User: What chemical problem does this site on a NIPSNAP family protein from Caulobacterales pose for a nanobody?

Model: It mixes greasy helix and strand side chains with charged ones and a strand's exposed backbone. A binder must cover the nonpolar surface while finding partners for the polar groups it buries. Every structure and outcome here is a computed prediction, with no lab measurement behind it.

User: The target is: MSVHLHVTLEVKAAGLPAFCEVMGEAVEILEERGWMLAGAFVQRTGRLNTVIDLWRLDDMNHFDTGLKAFLAHPRFAAIKAVLDETVISETIVFADEAPYAR

The starting nanobody is: QVQLQESGGGLVQAGGSLRLSCAAAGRTFGINAVGWFRQAPGKEREFVGTMVLFYDYAYYADSVKGRFIISRDNAKNTVYLQMNSLKPEDTAVYYCAAAPAFSKDSEGYDYWGQGTQVTVSS

Structure prediction before any mutation:
Amino acid sequence: MSVHLHVTLEVKAAGLPAFCEVMGEAVEILEERGWMLAGAFVQRTGRLNTVIDLWRLDDMNHFDTGLKAFLAHPRFAAIKAVLDETVISETIVFADEAPYAR
Amino acid sequence: QVQLQESGGGLVQAGGSLRLSCAAAGRTFGINAVGWFRQAPGKEREFVGTMVLFYDYAYYADSVKGRFIISRDNAKNTVYLQMNSLKPEDTAVYYCAAAPAFSKDSEGYDYWGQGTQVTVSS
Repeated sequence: MSVHLHVTLEVKAAGLPAFCEVMGEAVEILEERGWMLAGAFVQRTGRLNTVIDLWRLDDMNHFDTGLKAFLAHPRFAAIKAVLDETVISETIVFADEAPYAR
Repeated sequence: QVQLQESGGGLVQAGGSLRLSCAAAGRTFGINAVGWFRQAPGKEREFVGTMVLFYDYAYYADSVKGRFIISRDNAKNTVYLQMNSLKPEDTAVYYCAAAPAFSKDSEGYDYWGQGTQVTVSS
């Protein structure tokens, strides 16, 4: 049974380019662990400078192993330094598919 | 409801260390951010750092980064703030806060402790 991970991040306006660059690195690391990025969006309306990442994982063990690999990766410290600087807030939701999903 | 209780505050000399604890009681369902704010007299409440529980990793304010370390003990439902290399400007009432999501803004937190005083003498 798959797990859907939805991450919404508010990012400082001046930091959005740097945030997007390091997130590209983070995505590559996580995809090597089998996380599937179903979508990544910067909001055009509503709250500006807000990024929505939609991931599909196999299960919560898959979340745990991918996260551990990311935290242990040689690039993590450099990525985290940018996230620390740029991220204002982060909402993390684990969701199931709705019964009308196709 | 979640009830938060800080402890571990006190008087310490500049350059010293102190560890604050934030114990959570009640229903912790849905809480993913547990962190610390501080307020000095006549100043606004300031973000210090927050642990994101799903990630088991923390965000920090620039002013404390490298000196303060947030950790947790899941078995005790407790989050800690290890404060090292303390400076007089760290003097404040330290508040524990909890919310469903991380924010650097205090308005993003639903539950608050009563605060614990930290005083750093020169």

Numbering is sequential along each chain, with no antibody scheme. The best design so far is the reference, beginning with this one.

The first variant combines Y55R, A58Q, Y59M and K104W. Y55 lies against target F63, L67 and I92, and Y59 against L83 and V87; both hydrogen-bond to target E90. A58's backbone bonds to target K80, and K104 to the target backbone at D84, V87 and I88. What happens?

Model: The modelled interface deteriorates sharply, leaving no reliable placement. Arginine brings charge into greasy surroundings, and tryptophan lacks lysine's amino group, but no single substitution can be blamed.

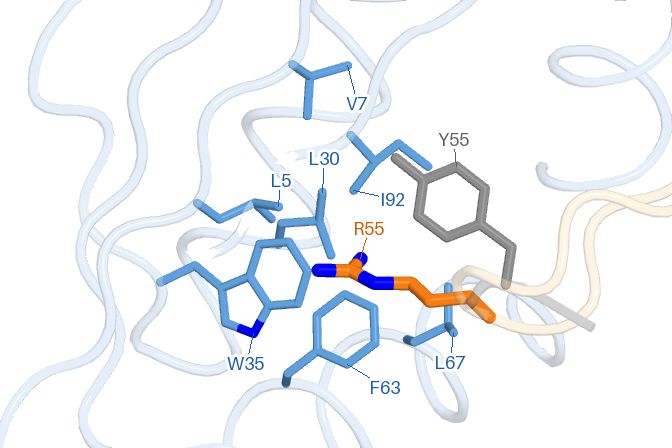
Y55R overlaid on the reference pose near target F63, L67 and I92, with the old side chain gray, the new orange and the target blue. Only one of the repeated predictions is pictured each time, with dashes for its possible hydrogen bonds; the description keeps to bonds found in a majority of the models.

User: What about A58Q alone, at the CDR2 residue whose backbone bonds to target K80?

Model: It is predicted to destabilize the complex severely, and the docking becomes uncertain. Glutamine has the same backbone groups, so the contacts don't explain this; the larger side chain may disturb the loop.

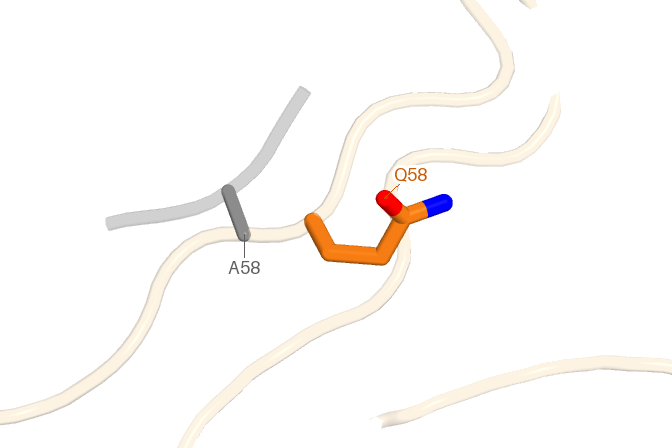
A58Q, with no target residue near enough to draw.

User: Next come Y57T and S103T. Y57 rests on target F76 and K80, while S103 in CDR3 grazes target I88 and S89.

Model: The predicted effect is strongly negative, with no trustworthy pose. Losing a ring against the target helix could matter in this design, though the pair isn't separated.

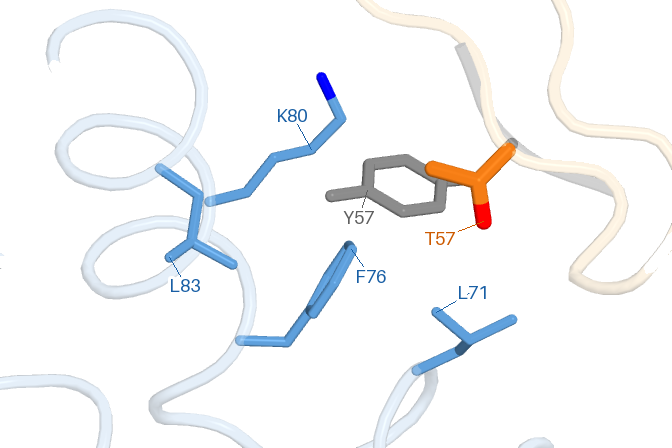
Y57T overlaid on the reference pose beside target L71, F76, K80 and L83.

User: And S103T with Y59R, replacing the tyrosine that covers target L83 and V87 and bonds to E90?

Model: Predicted affinity is essentially unchanged, so the reference stays. R59 forms salt bridges with target D84 and E90, and T103 settles against target S89. These gains may offset the lost tyrosine packing and looser fits at binder K65 and F102.

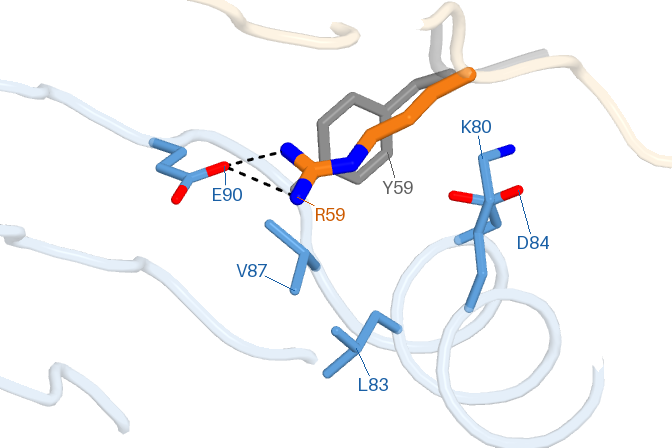
Y59R among target L83, D84, V87 and E90.

User: What if Y57T accompanies Y55W, enlarging the ring that meets target F63, L67, E90 and I92?

Model: The pair is expected to hurt badly, and no dependable pose emerges. Both variants containing Y57T have fared poorly, so this says little about tryptophan itself.

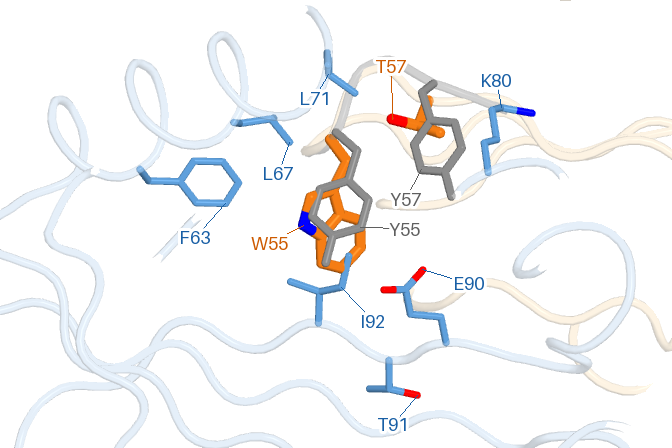
Y55W and Y57T overlaid on the reference pose near target F63, L67, L71, K80 and E90.

User: D105R reverses a charge in CDR3, where the aspartate only brushes target I88. How does it fare?

Model: The modelled interface improves, and this becomes the reference. R105 lies against target I88 and forms a salt bridge with target E10. A long, positive side chain probably suits that acid, despite target R47 nearby.

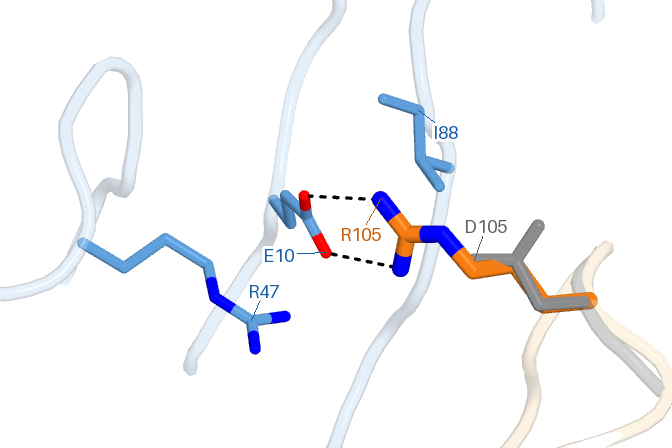
D105R with target E10, R47 and I88.

User: Now take Y55R, F102L, S103D and K104D. Besides Y55's greasy contacts, they involve the CDR3 stretch along the target strand: F102 touches S89 and pairs backbones with E90, S103 skims I88 and S89, and K104 pairs backbones with I88.

Model: Predicted affinity decreases steeply, with no credible docking. Aspartate cannot mimic lysine's donation to backbone carbonyls, and arginine may suit the nonpolar patch poorly, but the causes are entangled.

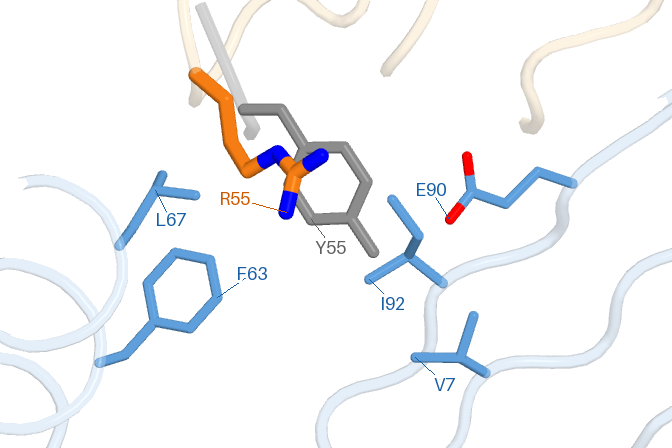
Y55R overlaid on the reference pose near target V7, F63, L67, E90 and I92.

User: How about Y55H, F102L, K104M and R105L? The first three sit at those same contacts, and R105 pairs with target E10.

Model: Together they are predicted to destabilize the complex greatly, and the placement is unresolved. Methionine and leucine cannot make the polar bonds of K104 and R105, and histidine offers less greasy surface than tyrosine. Any of these could contribute.

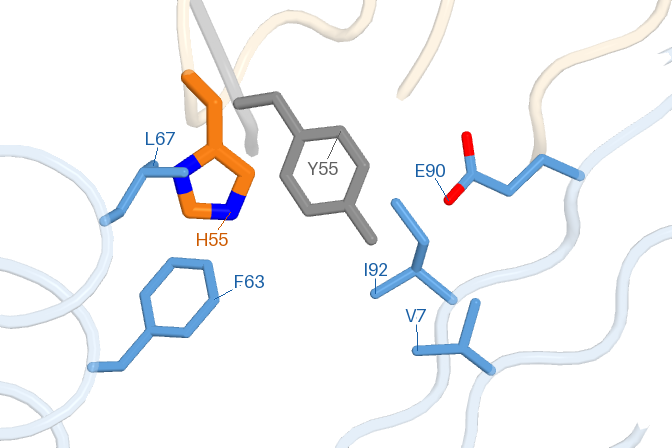
Y55H overlaid on the reference pose beside target F63, L67, E90 and I92.

User: Suppose Y55W, by target F63 and L67, comes with K104V, at the lysine bonding to the backbone of target D84 and V87.

Model: The predicted effect is heavily negative, again without a reliable pose. Valine cannot reach or bond to those carbonyls at the helix end. That is a plausible cause, though tryptophan's role remains unseparated.

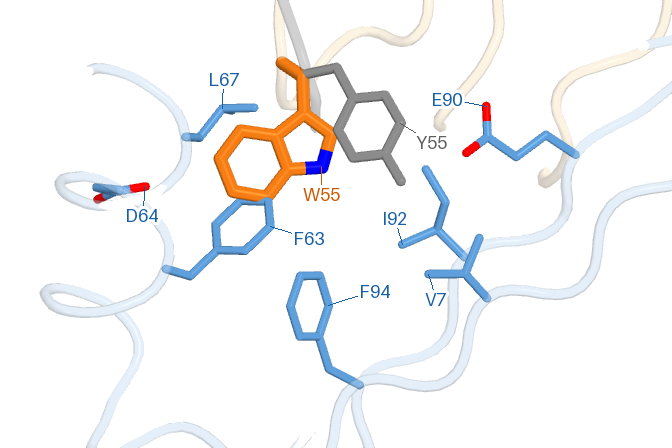
Y55W overlaid on the reference pose among target V7, F63, L67, I92 and F94.

User: Next is Y59R with A101D. Y59 touches target L83, D84, V87 and E90, and A101 sits against target T91.

Model: This pair is expected to help, and it joins R105 in the new reference. R59 bridges target D84 and E90, while D101 stays against T91. Binder K65 loses its salt bridge to D84, but K104 gains a bond to target E85's backbone. Y59R was in a neutral variant earlier, so D101 may contribute, although its contacts don't show how.

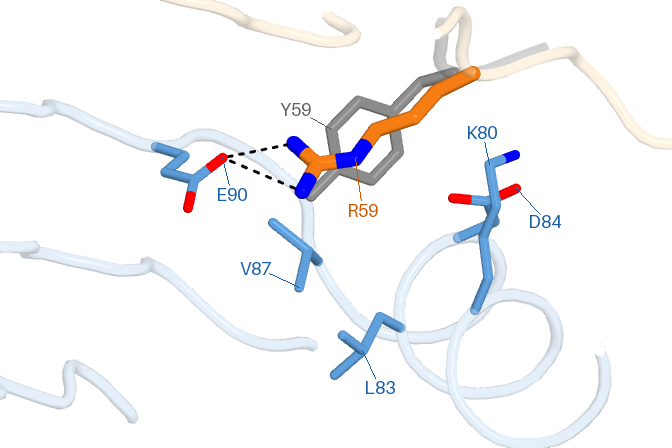
Y59R beside target K80, L83, D84, V87 and E90.

User: What does V52I do, where CDR2 just reaches target I92?

Model: The modelled interface holds steady, and the reference keeps valine. Isoleucine only skims target E90 and I92, probably too lightly to matter.

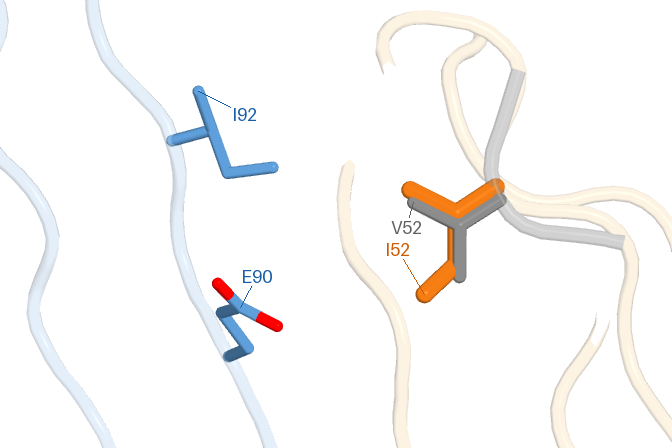
V52I near target E90 and I92.

User: Consider R59Y, D101A, K104L and R105L. R59 bridges target D84 and E90, D101 touches T91, K104 bonds to the backbone around V87, and R105 pairs with E10.

Model: Predicted affinity decreases markedly, and the nanobody docks differently. Y59 moves to target F63, D64, L67 and K68, L104 lands on L67, and A101 and L105 merely brush the strand. Y59 and A101 supported the original pose before, so the leucines are the likelier cause, perhaps by removing polar bonds that position CDR3.

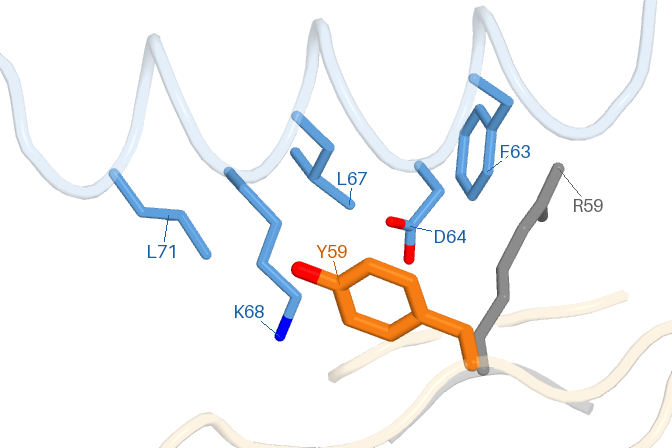
R59Y near target F63, D64, L67 and K68, with the old binder overlaid on the new pose.

User: And Y57T alone, now that Y57 covers target L71, F76 and K80?

Model: The predicted effect is neutral, and tyrosine is retained. T57 touches only L71. Given the earlier results with Y57T, this reference may be better able to spare the ring, or the accompanying substitutions mattered.

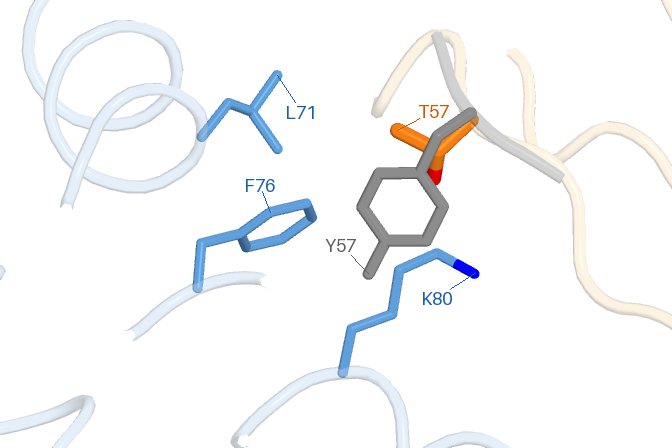
Y57T with target L71, F76 and K80.

User: Next are F54Y, Y55W, R59Y and S103T. F54 rests on target I92 and F94, Y55 meets F63, L67, E90 and I92, R59 bridges D84 and E90, and S103 lightly touches I88 and S89.

Model: The set is predicted to stabilize the complex, and all of it carries forward. W55 keeps the tyrosine's contacts, including the E90 hydrogen bond, and also reaches target V7. Y54 keeps phenylalanine's partners, Y59 returns to target L83 and V87 while bonding to E90, and T103 fits against S89. Binder K65 also settles against target A81 and D84. Fuller packing may explain the gain, but no substitution is isolated. Unlike the earlier W55 variants, this one has both Y57 and K104.

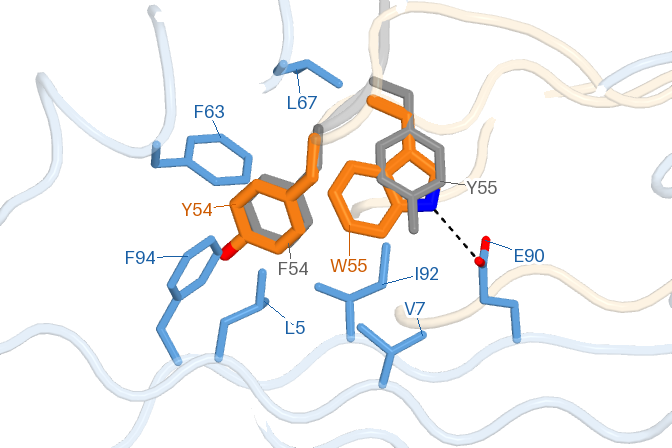
Y55W and F54Y among target V7, F63, L67, E90, I92 and F94.

User: What about W55Y, D101A, T103S and R105D? The current residues contact target V7 and its neighbours, T91, S89 and E10, respectively.

Model: The modelled interface deteriorates substantially. Y55 falls short of V7, S103 and D105 make only glancing contact, and the E10 salt bridge disappears; A101 still touches T91. Binder Y57 also slips off target F76. This is the starting design plus F54Y, so that substitution alone seems insufficient to account for the gains.

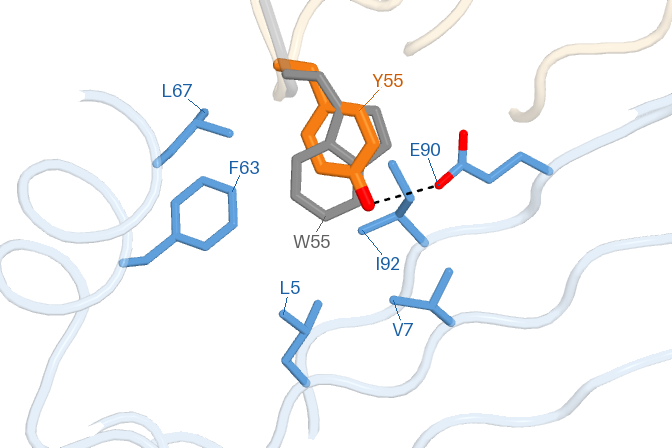
W55Y beside target V7, F63, L67, E90 and I92.

User: How do Y57E and R105G fare? Y57 lies on target L71, F76 and K80, and R105 pairs with target E10.

Model: They are expected to hurt considerably, with no convincing placement. Glycine forfeits the salt bridge and may loosen CDR3. Threonine was tolerated at 57 in one setting, but a charge beside L71 and F76 may cost more.

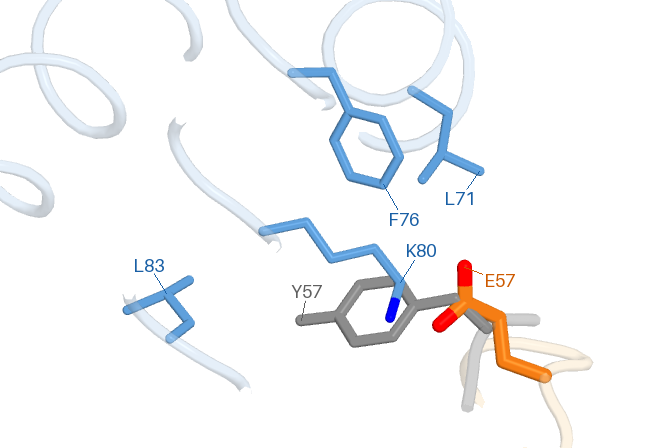
Y57E overlooking target L71, F76, K80 and L83.

User: And N32T in CDR1 with V52Y? Both residues lightly touch target I92, and V52 also brushes E90.

Model: Predicted affinity decreases drastically, and the pose is uncertain. Such faint contacts don't explain it. Position 52 accepted isoleucine, but tyrosine might crowd the binder's loops; N32T could also be responsible.

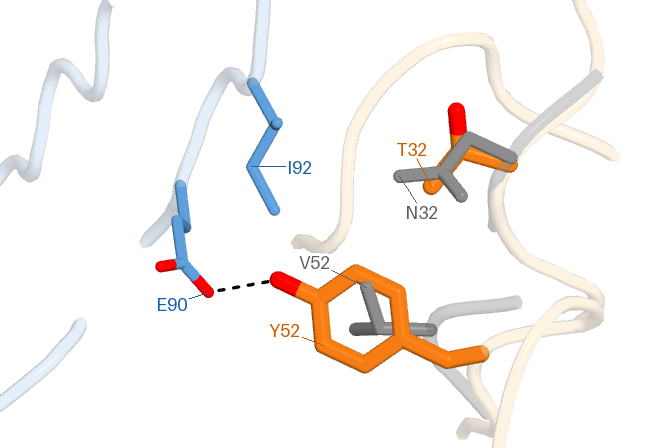
V52Y and N32T near target E90 and I92.

User: What of F102N and T103N? Both current residues lean on target S89, and F102 pairs backbones with target E90.

Model: The predicted effect is strongly negative. N102 keeps the backbone pairing and adds a hydrogen bond to E90, and N103 still touches S89. However, the phenyl ring's packing is gone, and binder W55, Y57 and Y59 lose target V7, F76 and L83, respectively. The ring may help brace CDR2, although N103 could share the blame.

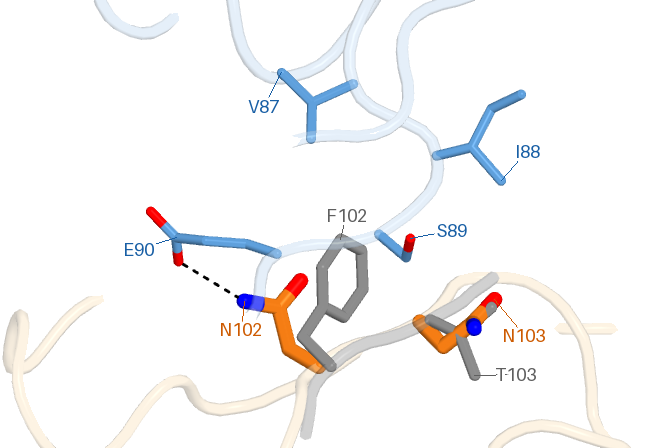
F102N and T103N along target V87, I88, S89 and E90.

User: Which design is best overall, and what does this target want?

Model: The best carries F54Y, Y55W, A101D, S103T and D105R. Its modelled interface is confident and greatly improved over the start.

Its sequence is: QVQLQESGGGLVQAGGSLRLSCAAAGRTFGINAVGWFRQAPGKEREFVGTMVLYWDYAYYADSVKGRFIISRDNAKNTVYLQMNSLKPEDTAVYYCAAAPDFTKRSEGYDYWGQGTQVTVSS

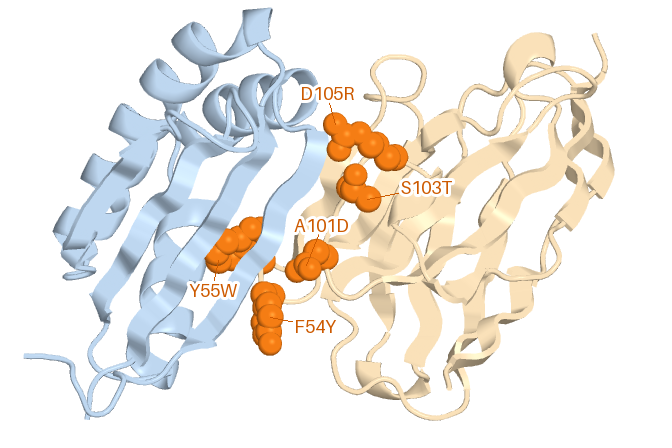
The final complex, with the target pale blue, the binder pale orange and side chains changed from the start as orange spheres.

The predictions favor aromatic residues in CDR2: binder 54 over target I92 and F94, and 55 reaching V7, F63 and L67 while donating a hydrogen bond to E90. Binder 59 also engages E90, as tyrosine or arginine. Tyrosine at 57 covers target L71 and F76, though its importance seems to depend on context.

In CDR3, they favor F102 and K104 pairing backbones with the target strand, with the lysine also bonding to carbonyls at the helix end. The best design has D101 and T103 against target T91 and S89, but neither is tested alone. The clearest single predicted gain is arginine at 105, facing target E10.

The predictions argue against glutamine at 58. More tentatively, since these come only in combinations, they disfavor arginine or histidine at 55, glutamate at 57, a bulky ring at 52, and giving up F102, K104 or R105.